Q: A tryptophan on a loop of the target, a DUF4440 domain-containing protein, lies against two helices of a 79-residue minibinder. What does the rest of the interface look like?

Here is the target: MSLQTSPILTSNPTDEAAIRRILQQMVDAWKRGDGAAYAAVFTEDADYIAFNGTHFKGHQEIASSHQQLFDTFLKGTYLKGDIKSMRFLSPEIALVHANYGIVDSWRTEVSLMRESIETFVALKRNGEWLFTAFHITRVQHRNWLQWVLYAIALRFSR

And here is the starting binder: GERRRKFAVARLAFSFFRRAVSRGESISDDDILFLADFLSSAYDDAAYSNDPDAKRQARFLKSAAKKVRDFYKAQQRRR

Backbone model:
Amino acid sequence: MSLQTSPILTSNPTDEAAIRRILQQMVDAWKRGDGAAYAAVFTEDADYIAFNGTHFKGHQEIASSHQQLFDTFLKGTYLKGDIKSMRFLSPEIALVHANYGIVDSWRTEVSLMRESIETFVALKRNGEWLFTAFHITRVQHRNWLQWVLYAIALRFSR
Amino acid sequence: GERRRKFAVARLAFSFFRRAVSRGESISDDDILFLADFLSSAYDDAAYSNDPDAKRQARFLKSAAKKVRDFYKAQQRRR
């Protein structure tokens, strides 16, 4: 067994660009309302956990669930945000954090109530980067519900 | 739970909005947009839910959000 003398790499520009490309493909697929393209950035065995805890497993579930959403609830919406960090755990594994939000077609900015934090695990297999895990949580601002009730009471209690 | 309470708060908020509109009260852009965003956030919750109640809540939320958006656009045109 040879000695391991190389440091653990924190980034690789080519690999970083590839991961940014598949994330952009995911964003573009959402804007087009294309569930199959949305799922295609994931491995066949990927775990996708939505902000409410719903778990979609693999291409079929990711594609069909999002196609249904893009045809109905999410029609005309788009994603806006950016990658906040990317850390390579190995040459073939990356941990990505991002901040995105769903934006209605008549709006241009992500609302505080629709902000989210995303965690991705990306894998390189056969020279190709894909996401194998995805977990999203909605950013909660402390006391937002109390603030909403209070604003309603003050504004409209007459 | 939390989702059911959010839907109830959305109905309450929208009812107060409608009352204010019917009375001709001044409603700031910030308050209109806040309500629109809250309704949209609740709609997202309904969209990802397999809850049997989700479709009923989604119909209300879609209609309410549209009315709030249309009111905002009308207010902008008067400026």
């Amino acid at each position: 067994m040879s000695l391991q003398t190389s440091p653990i790499l924190t980034s690789n520009p080519t690999d970083e660009a590839a991961i940014r490309r598949i994330l952009q493909q995911m964003v573009d697929a959402w804007k087009r309302g294309d569930g199959a393209a949305y799922a295609a950035v994931f491995t066949e065995d990927a775990d996708y956990i939505a902000f409410n805890g719903t778990h979609f497993k693999g291409h079929q579930e990711i594609a069909s669930s999002h196609q249904q959403l893009f045809d109905t609830f999410l029609k005309g919406t788009y994603l806006k945000g950016d990658i906040k960090s990317m850390r390579f755990l190995s040459p073939e594994i990356a941990l990505v954090h991002a901040n995105y939000g769903i934006v209605d077609s008549w709006r241009t900015e992500v609302s505080l109530m629709r902000e989210s934090i995303e965690t991705f695990v990306a894998l390189k297999r056969n020279g190709e980067w894909l996401f194998t895990a995805f977990h999203i949580t909605r950013v909660q601002h402390r006391n937002w519900l109390q603030w909403v009730l209070y604003a309603i009471a003050l504004r409209f209690s007459r | 739970g939390e989702r059911r309470r959010k839907f109830a708060v959305a109905r309450l908020a929208f009812s107060f909005f409608r009352r204010a509109v019917s009375r001709g009260e001044s409603i700031s852009d910030d308050d209109i947009l806040f309500l629109a965003d809250f309704l949209s956030s609740a709609y997202d919750d309904a969209a990802y839910s397999n809850d049997p109640d989700a479709k009923r809540q989604a119909r209300f939320l879609k209609s309410a959000a549209k009315k709030v958006r249309d009111f905002y656009k009308a207010q902008q045109r008067r400026r």

A: That tryptophan is Trp106, and the binder surrounds it with Leu33, Ala36, Arg69 and Tyr72. The binder's second helix makes most of the contacts, pairing its aspartates with target arginines, while the first helix rests on the target helix carrying Trp144. These structures, and all the effects on binding that follow, are computed predictions rather than laboratory measurements.

Q: The first round is D31F. What's the binding outcome?

A: A predicted improvement. Asp31, on the binder's second helix, forms a salt bridge with target Arg155. Phenylalanine gives that up and lies against both Arg155 and Leu154, while binder Glu25 takes over the salt bridge. The likely benefit is that nonpolar surface gets covered and the arginine still has a partner. D31F is carried forward.

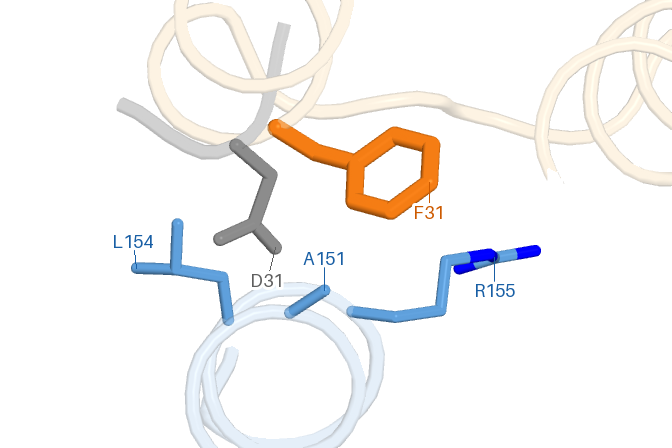
D31F beside target Ala151, Leu154 and Arg155, with the old side chain gray, the new one orange and target residues blue. Only one of the repeated predictions is pictured each time, with dashes for its possible hydrogen bonds; the text goes by what most predictions agree on, which may be fewer bonds.

Q: Is the R69L variant a poorer binder than the best design so far?

A: Yes, it is predicted to be far poorer. On the binder's third helix, either side chain touches target Trp106, but binder Leu33 loses contact with target Arg107. Arginine can lay its flat, charged end across an aromatic ring, which may be what leucine fails to replace. The binder keeps Arg69.

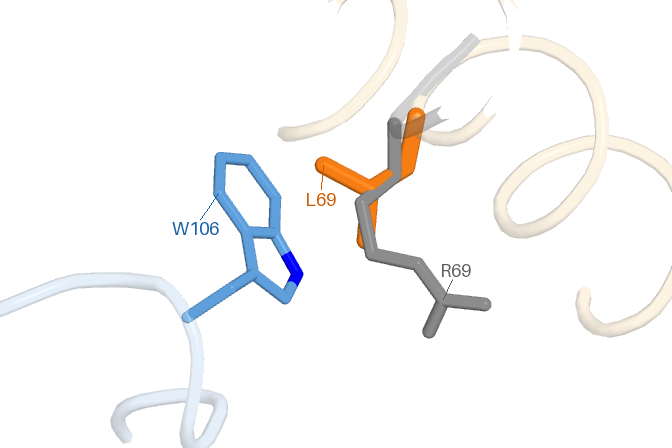
R69L next to target Trp106.

Q: Is S41R expected to raise affinity or reduce it?

A: It is expected to reduce it. Ser41, on the binder's second helix, touches target Met113 and hydrogen-bonds to its backbone. Arginine does the same, but also presses against target Arg138, bringing positive charges together. Crowding and repulsion could both contribute, and the mutation is dropped.

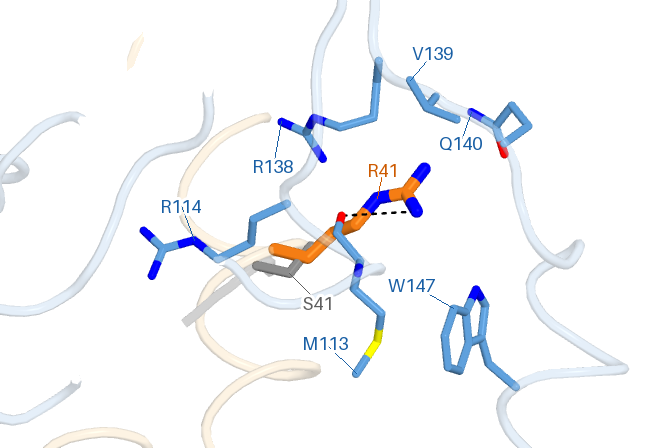
S41R among target residues including Met113, Arg114 and Arg138.

Q: True or false: S41Q strengthens binding.

A: False; predicted binding gets weaker. Glutamine also preserves the contacts with target Met113 and reaches Arg138. Since it is uncharged, repulsion cannot explain both results, and limited room is the more plausible common cause. Serine stays.

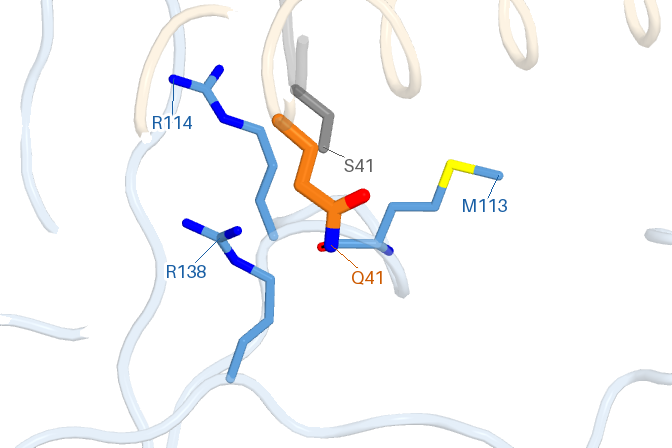
S41Q with target Met113, Arg114 and Arg138.

Q: What does L33V do to binding?

A: It lowers the computed affinity. From the binder's second helix, Leu33 spans target Trp106 and Arg107. Valine loses the tryptophan and only grazes the arginine, so it seems too short to cover this loop. Leucine is retained.

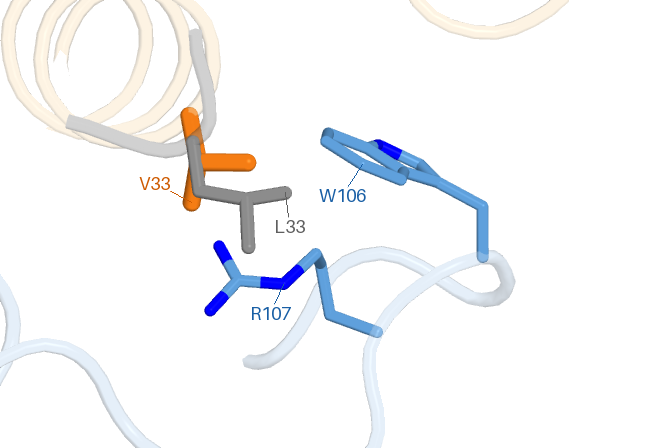
L33V beside target Trp106 and Arg107.

Q: Does the R5I variant bind more poorly than the best design so far?

A: No, it is modelled as about equivalent. On the binder's first helix, arginine and isoleucine both rest on target Trp144, which suggests that this contact doesn't need a charge. With no clear gain, the binder keeps Arg5.

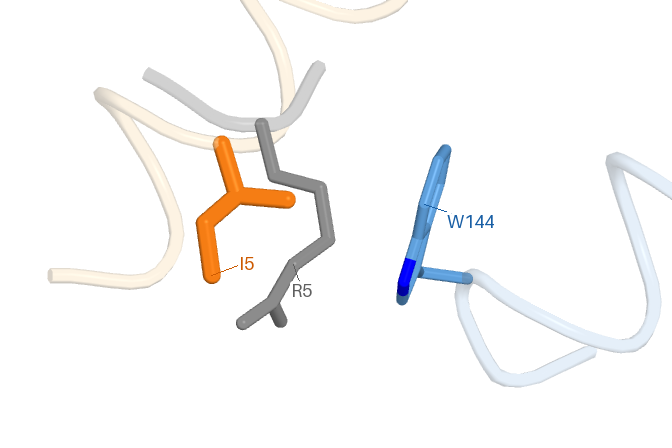
R5I next to target Trp144.

Q: Should we expect E2K to enhance affinity or reduce it?

A: Neither is expected. Glu2, at the start of the binder's first helix, touches target Trp144, whereas lysine merely brushes target Gln140. Losing that contact and reversing the charge make little difference, so the position looks peripheral. The mutation is not kept.

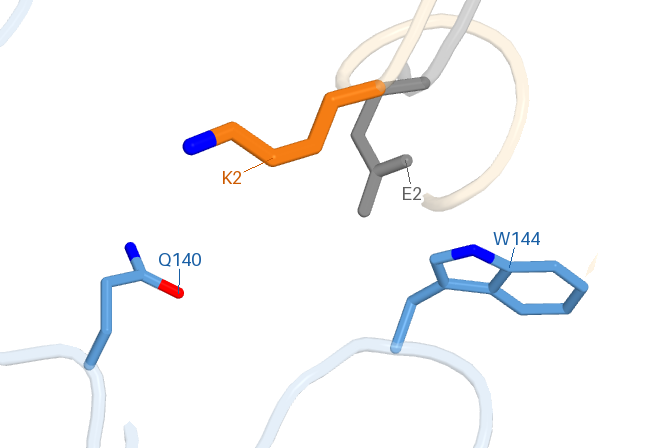
E2K with target Gln140 and Trp144.

Q: True or false: A36L tightens binding.

A: False; binding is predicted to weaken. Ala36, on the binder's second helix, sits against target Trp106. Leucine does too, but binder Leu33 loses its hold on Trp106 and Arg107, and binder Ser40 loses its hydrogen bond to target Asp104. The extra bulk probably disturbs a close fit, and alanine stays.

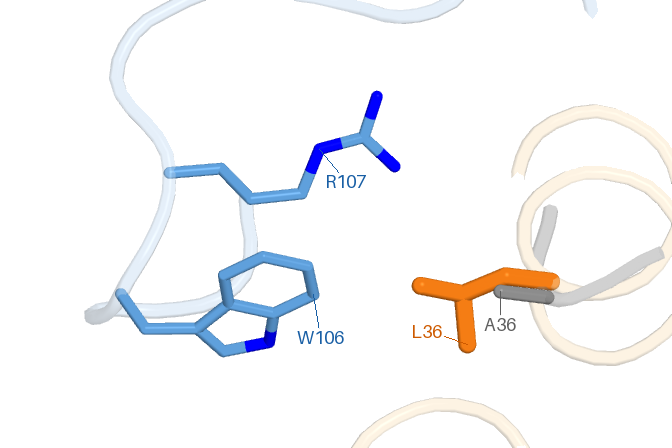
A36L beside target Trp106 and Arg107.

Q: The next round is S40W. What's the outcome?

A: A large drop in predicted binding. Tryptophan, in the middle of the binder's second helix, lies against target Asp104 and Arg114 but lacks serine's hydrogen bond to the aspartate. A bulky ring is probably a poor substitute for a small hydroxyl among these charged groups. The mutation is discarded.

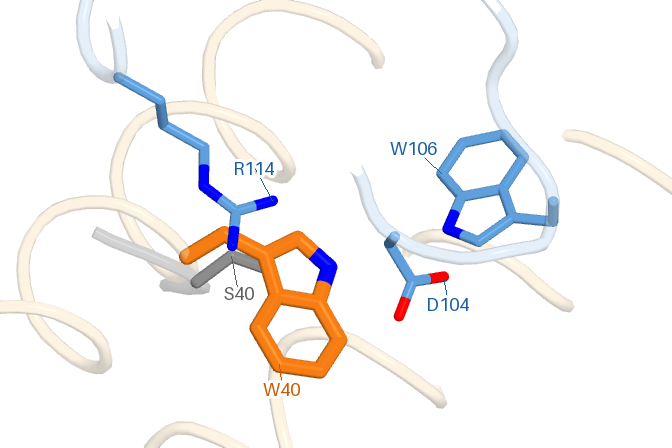
S40W with target Asp104, Trp106 and Arg114.

Q: Is the F16N variant a poorer binder than the best design so far?

A: No, it is predicted to be a better one. Neither side chain, on the binder's first helix, makes lasting contact with the target. Elsewhere, binder Arg59 and Lys62 settle against target Phe73 as binder Tyr43 draws away from it, but the contacts don't really explain the gain. F16N is carried forward with D31F.

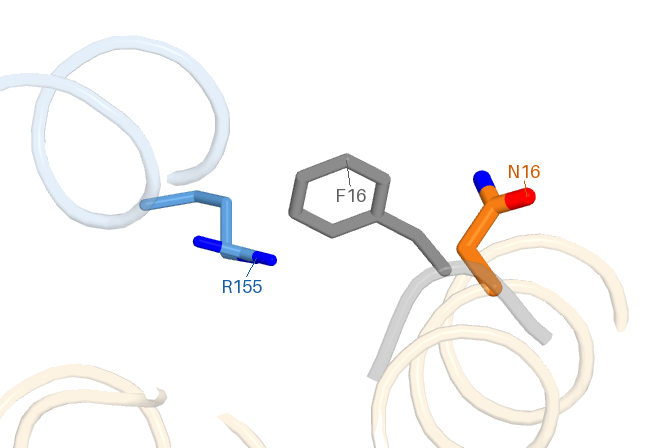
F16N shown with target Arg155.

Q: Is D30N expected to be affinity-enhancing or affinity-reducing?

A: The prediction is a reduction. Asp30, early in the binder's second helix, touches target Leu154, while asparagine has no persistent target contact. A negative charge often stabilizes the beginning of a helix, so the cost may lie partly within the binder. Aspartate remains.

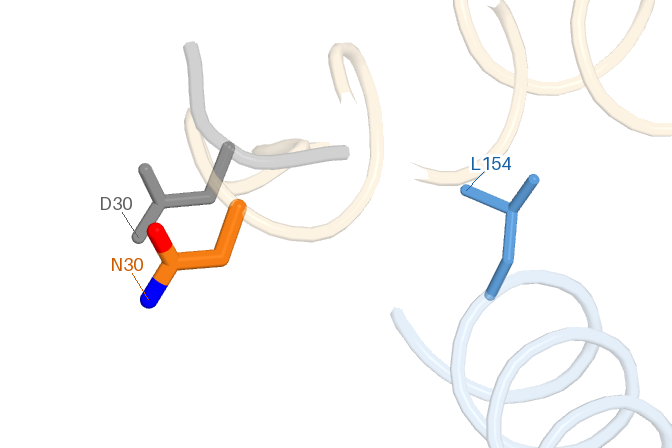
D30N near target Leu154.

Q: True or false: Y43R strengthens binding.

A: True, modelled binding improves. Tyr43, on the binder's second helix, only skims target Phe73, Asp104 and Arg114. Arginine lies along Phe73, hydrogen-bonds to its backbone and forms a salt bridge with Asp104, which apparently outweighs the nearby positive charge of Arg114. Binder Lys62 also gains a hydrogen bond to the backbone of target Thr72. Y43R joins the best design so far.

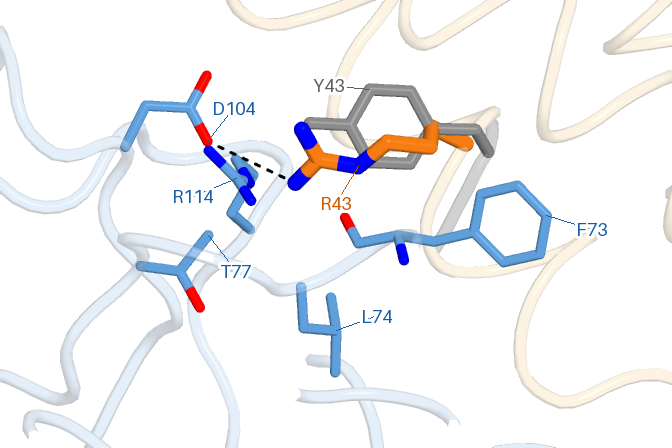
Y43R among target residues including Phe73, Asp104 and Arg114.

Q: How does binding respond to R69Y?

A: It falls sharply in the prediction. Tyrosine touches target Trp106 and Arg107 and adds hydrogen bonds to Thr108 and the backbone of Glu109. However, binder Leu33 comes away from Trp106 and Arg107. As with leucine here, replacing the arginine seems to upset the fit around this loop, and the new bonds don't compensate. Arginine stays.

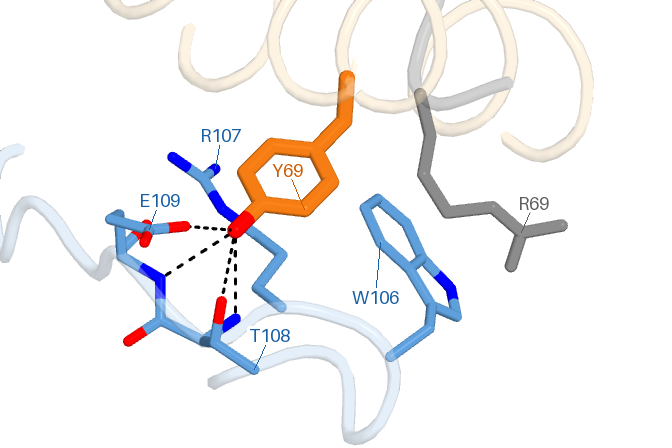
R69Y with target Trp106, Arg107, Thr108 and Glu109.

Q: Does S40R make a poorer binder than the best design so far?

A: Yes, a much poorer one by prediction. Arginine touches target Ile102 and Asp104 and hydrogen-bonds to the Ile102 backbone, but serine's bond to Asp104 is gone and no salt bridge replaces it. Together with S40W, this suggests that the position needs a small hydrogen-bond donor. Serine is retained.

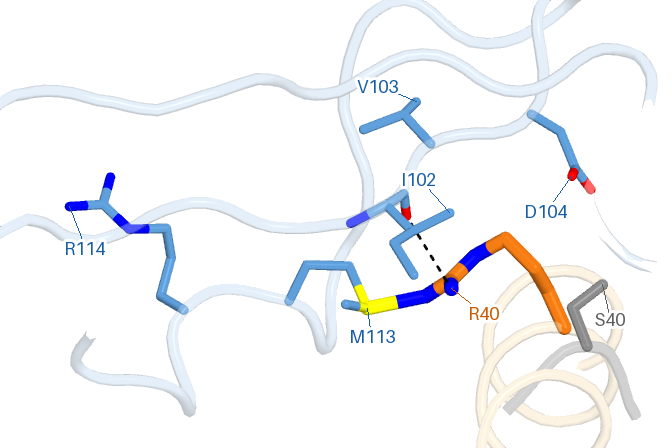
S40R among target residues including Ile102, Asp104 and Arg114.

Q: Would K62S be expected to raise affinity or lower it?

A: It is expected to do neither. Lys62, on the binder's third helix, hydrogen-bonds to the backbone of target Thr72, and serine makes no stable contact. Either that bond is worth little, or new ones from binder Ser26 and Ser28 to target Arg155 and Leu154 offset it. The mutation is not adopted.

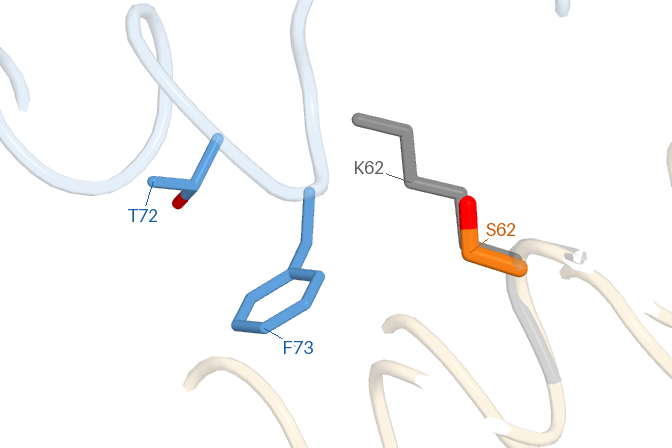
K62S near target Thr72 and Phe73.

Q: True or false: S26Y improves binding.

A: False; computed binding is essentially unchanged. Ser26, in the loop between the binder's first two helices, just grazes target Arg155. Tyrosine makes a backbone hydrogen bond with Arg155 and leans on target Arg158, but other contacts go, including that of binder Phe31 with target Ala151. Gains and losses may cancel, and serine stays.

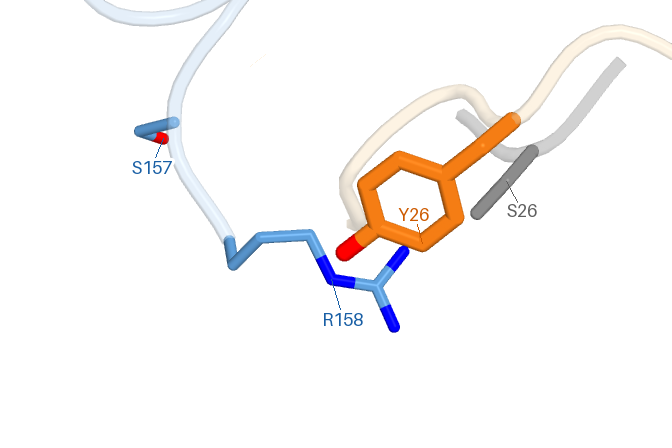
S26Y beside target Ser157 and Arg158.

Q: What's the binding outcome of S26G?

A: No meaningful shift is predicted. Glycine, like serine, makes only glancing contact with target Arg155. This binder loop position appears to tolerate both a large side chain and none at all. The best design so far is unchanged.

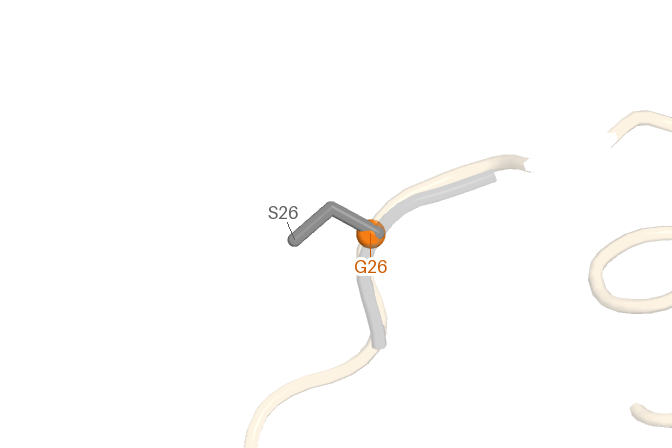
S26G, with no target residue close enough to be drawn.

Q: Is the D37W variant a weaker binder than the best design so far?

A: Yes, it is modelled as far weaker. Asp37, on the binder's second helix, forms a salt bridge with target Arg107 and fits against Ser111 and Met113. Tryptophan loses all of this and rests on target Arg114 instead. Both the charge and the compactness of aspartate probably matter, and it is kept.

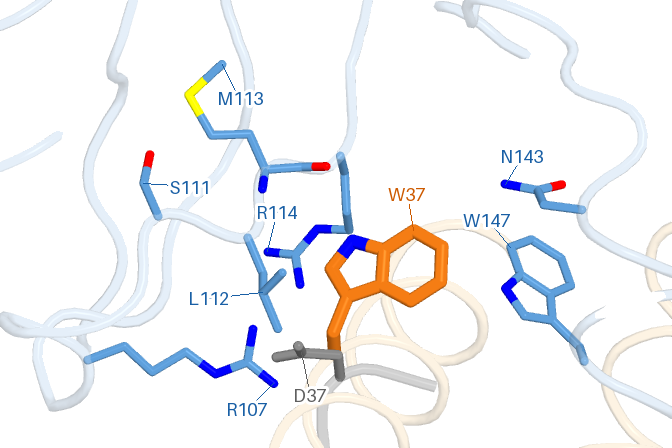
D37W among target residues including Arg107, Ser111, Met113 and Arg114.

Q: Which design comes out best overall?

A: The one carrying D31F, F16N and Y43R. It is predicted to bind far better than the start, and its interface is modelled with confidence.

Its sequence is: GERRRKFAVARLAFSNFRRAVSRGESISDDFILFLADFLSSARDDAAYSNDPDAKRQARFLKSAAKKVRDFYKAQQRRR

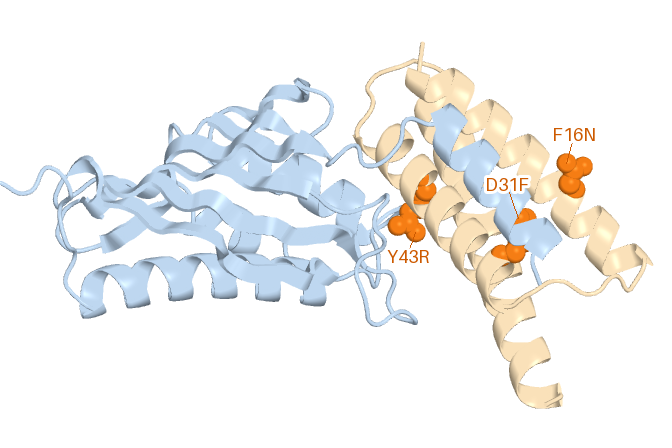
The whole final complex, with the target pale blue, the binder pale orange and the side chains that differ from the start as orange spheres.

Q: So what does this target want from a binder?

A: The predictions favor an interface carried by the binder's second helix. They prefer a nonpolar ring at position 31 against target Leu154 and Arg155, and arginine at 43 reaching target Phe73 and Asp104. Between these they favor compact polar residues: Asp37 for target Arg107, Ser40 for target Asp104, and Ser41 beside target Met113 and Arg138.

Around target Trp106, the favored binder arrangement is a leucine at 33, a small alanine at 36 and an arginine at 69 from the third helix. The predictions also prefer binder Asp30 and, for unclear reasons, Asn16. Binder Phe34, Asp44, Asp45 and Tyr48 contact the target too, though no round tests them, while positions 2, 5, 26 and 62 tolerate the mutations tried.

The changes to avoid, by these predictions, are added bulk at binder positions 36, 37, 40 and 41, replacement of Arg69, and mutations that loosen binder Leu33 from the target's Trp106 loop, even when they bring new contacts of their own.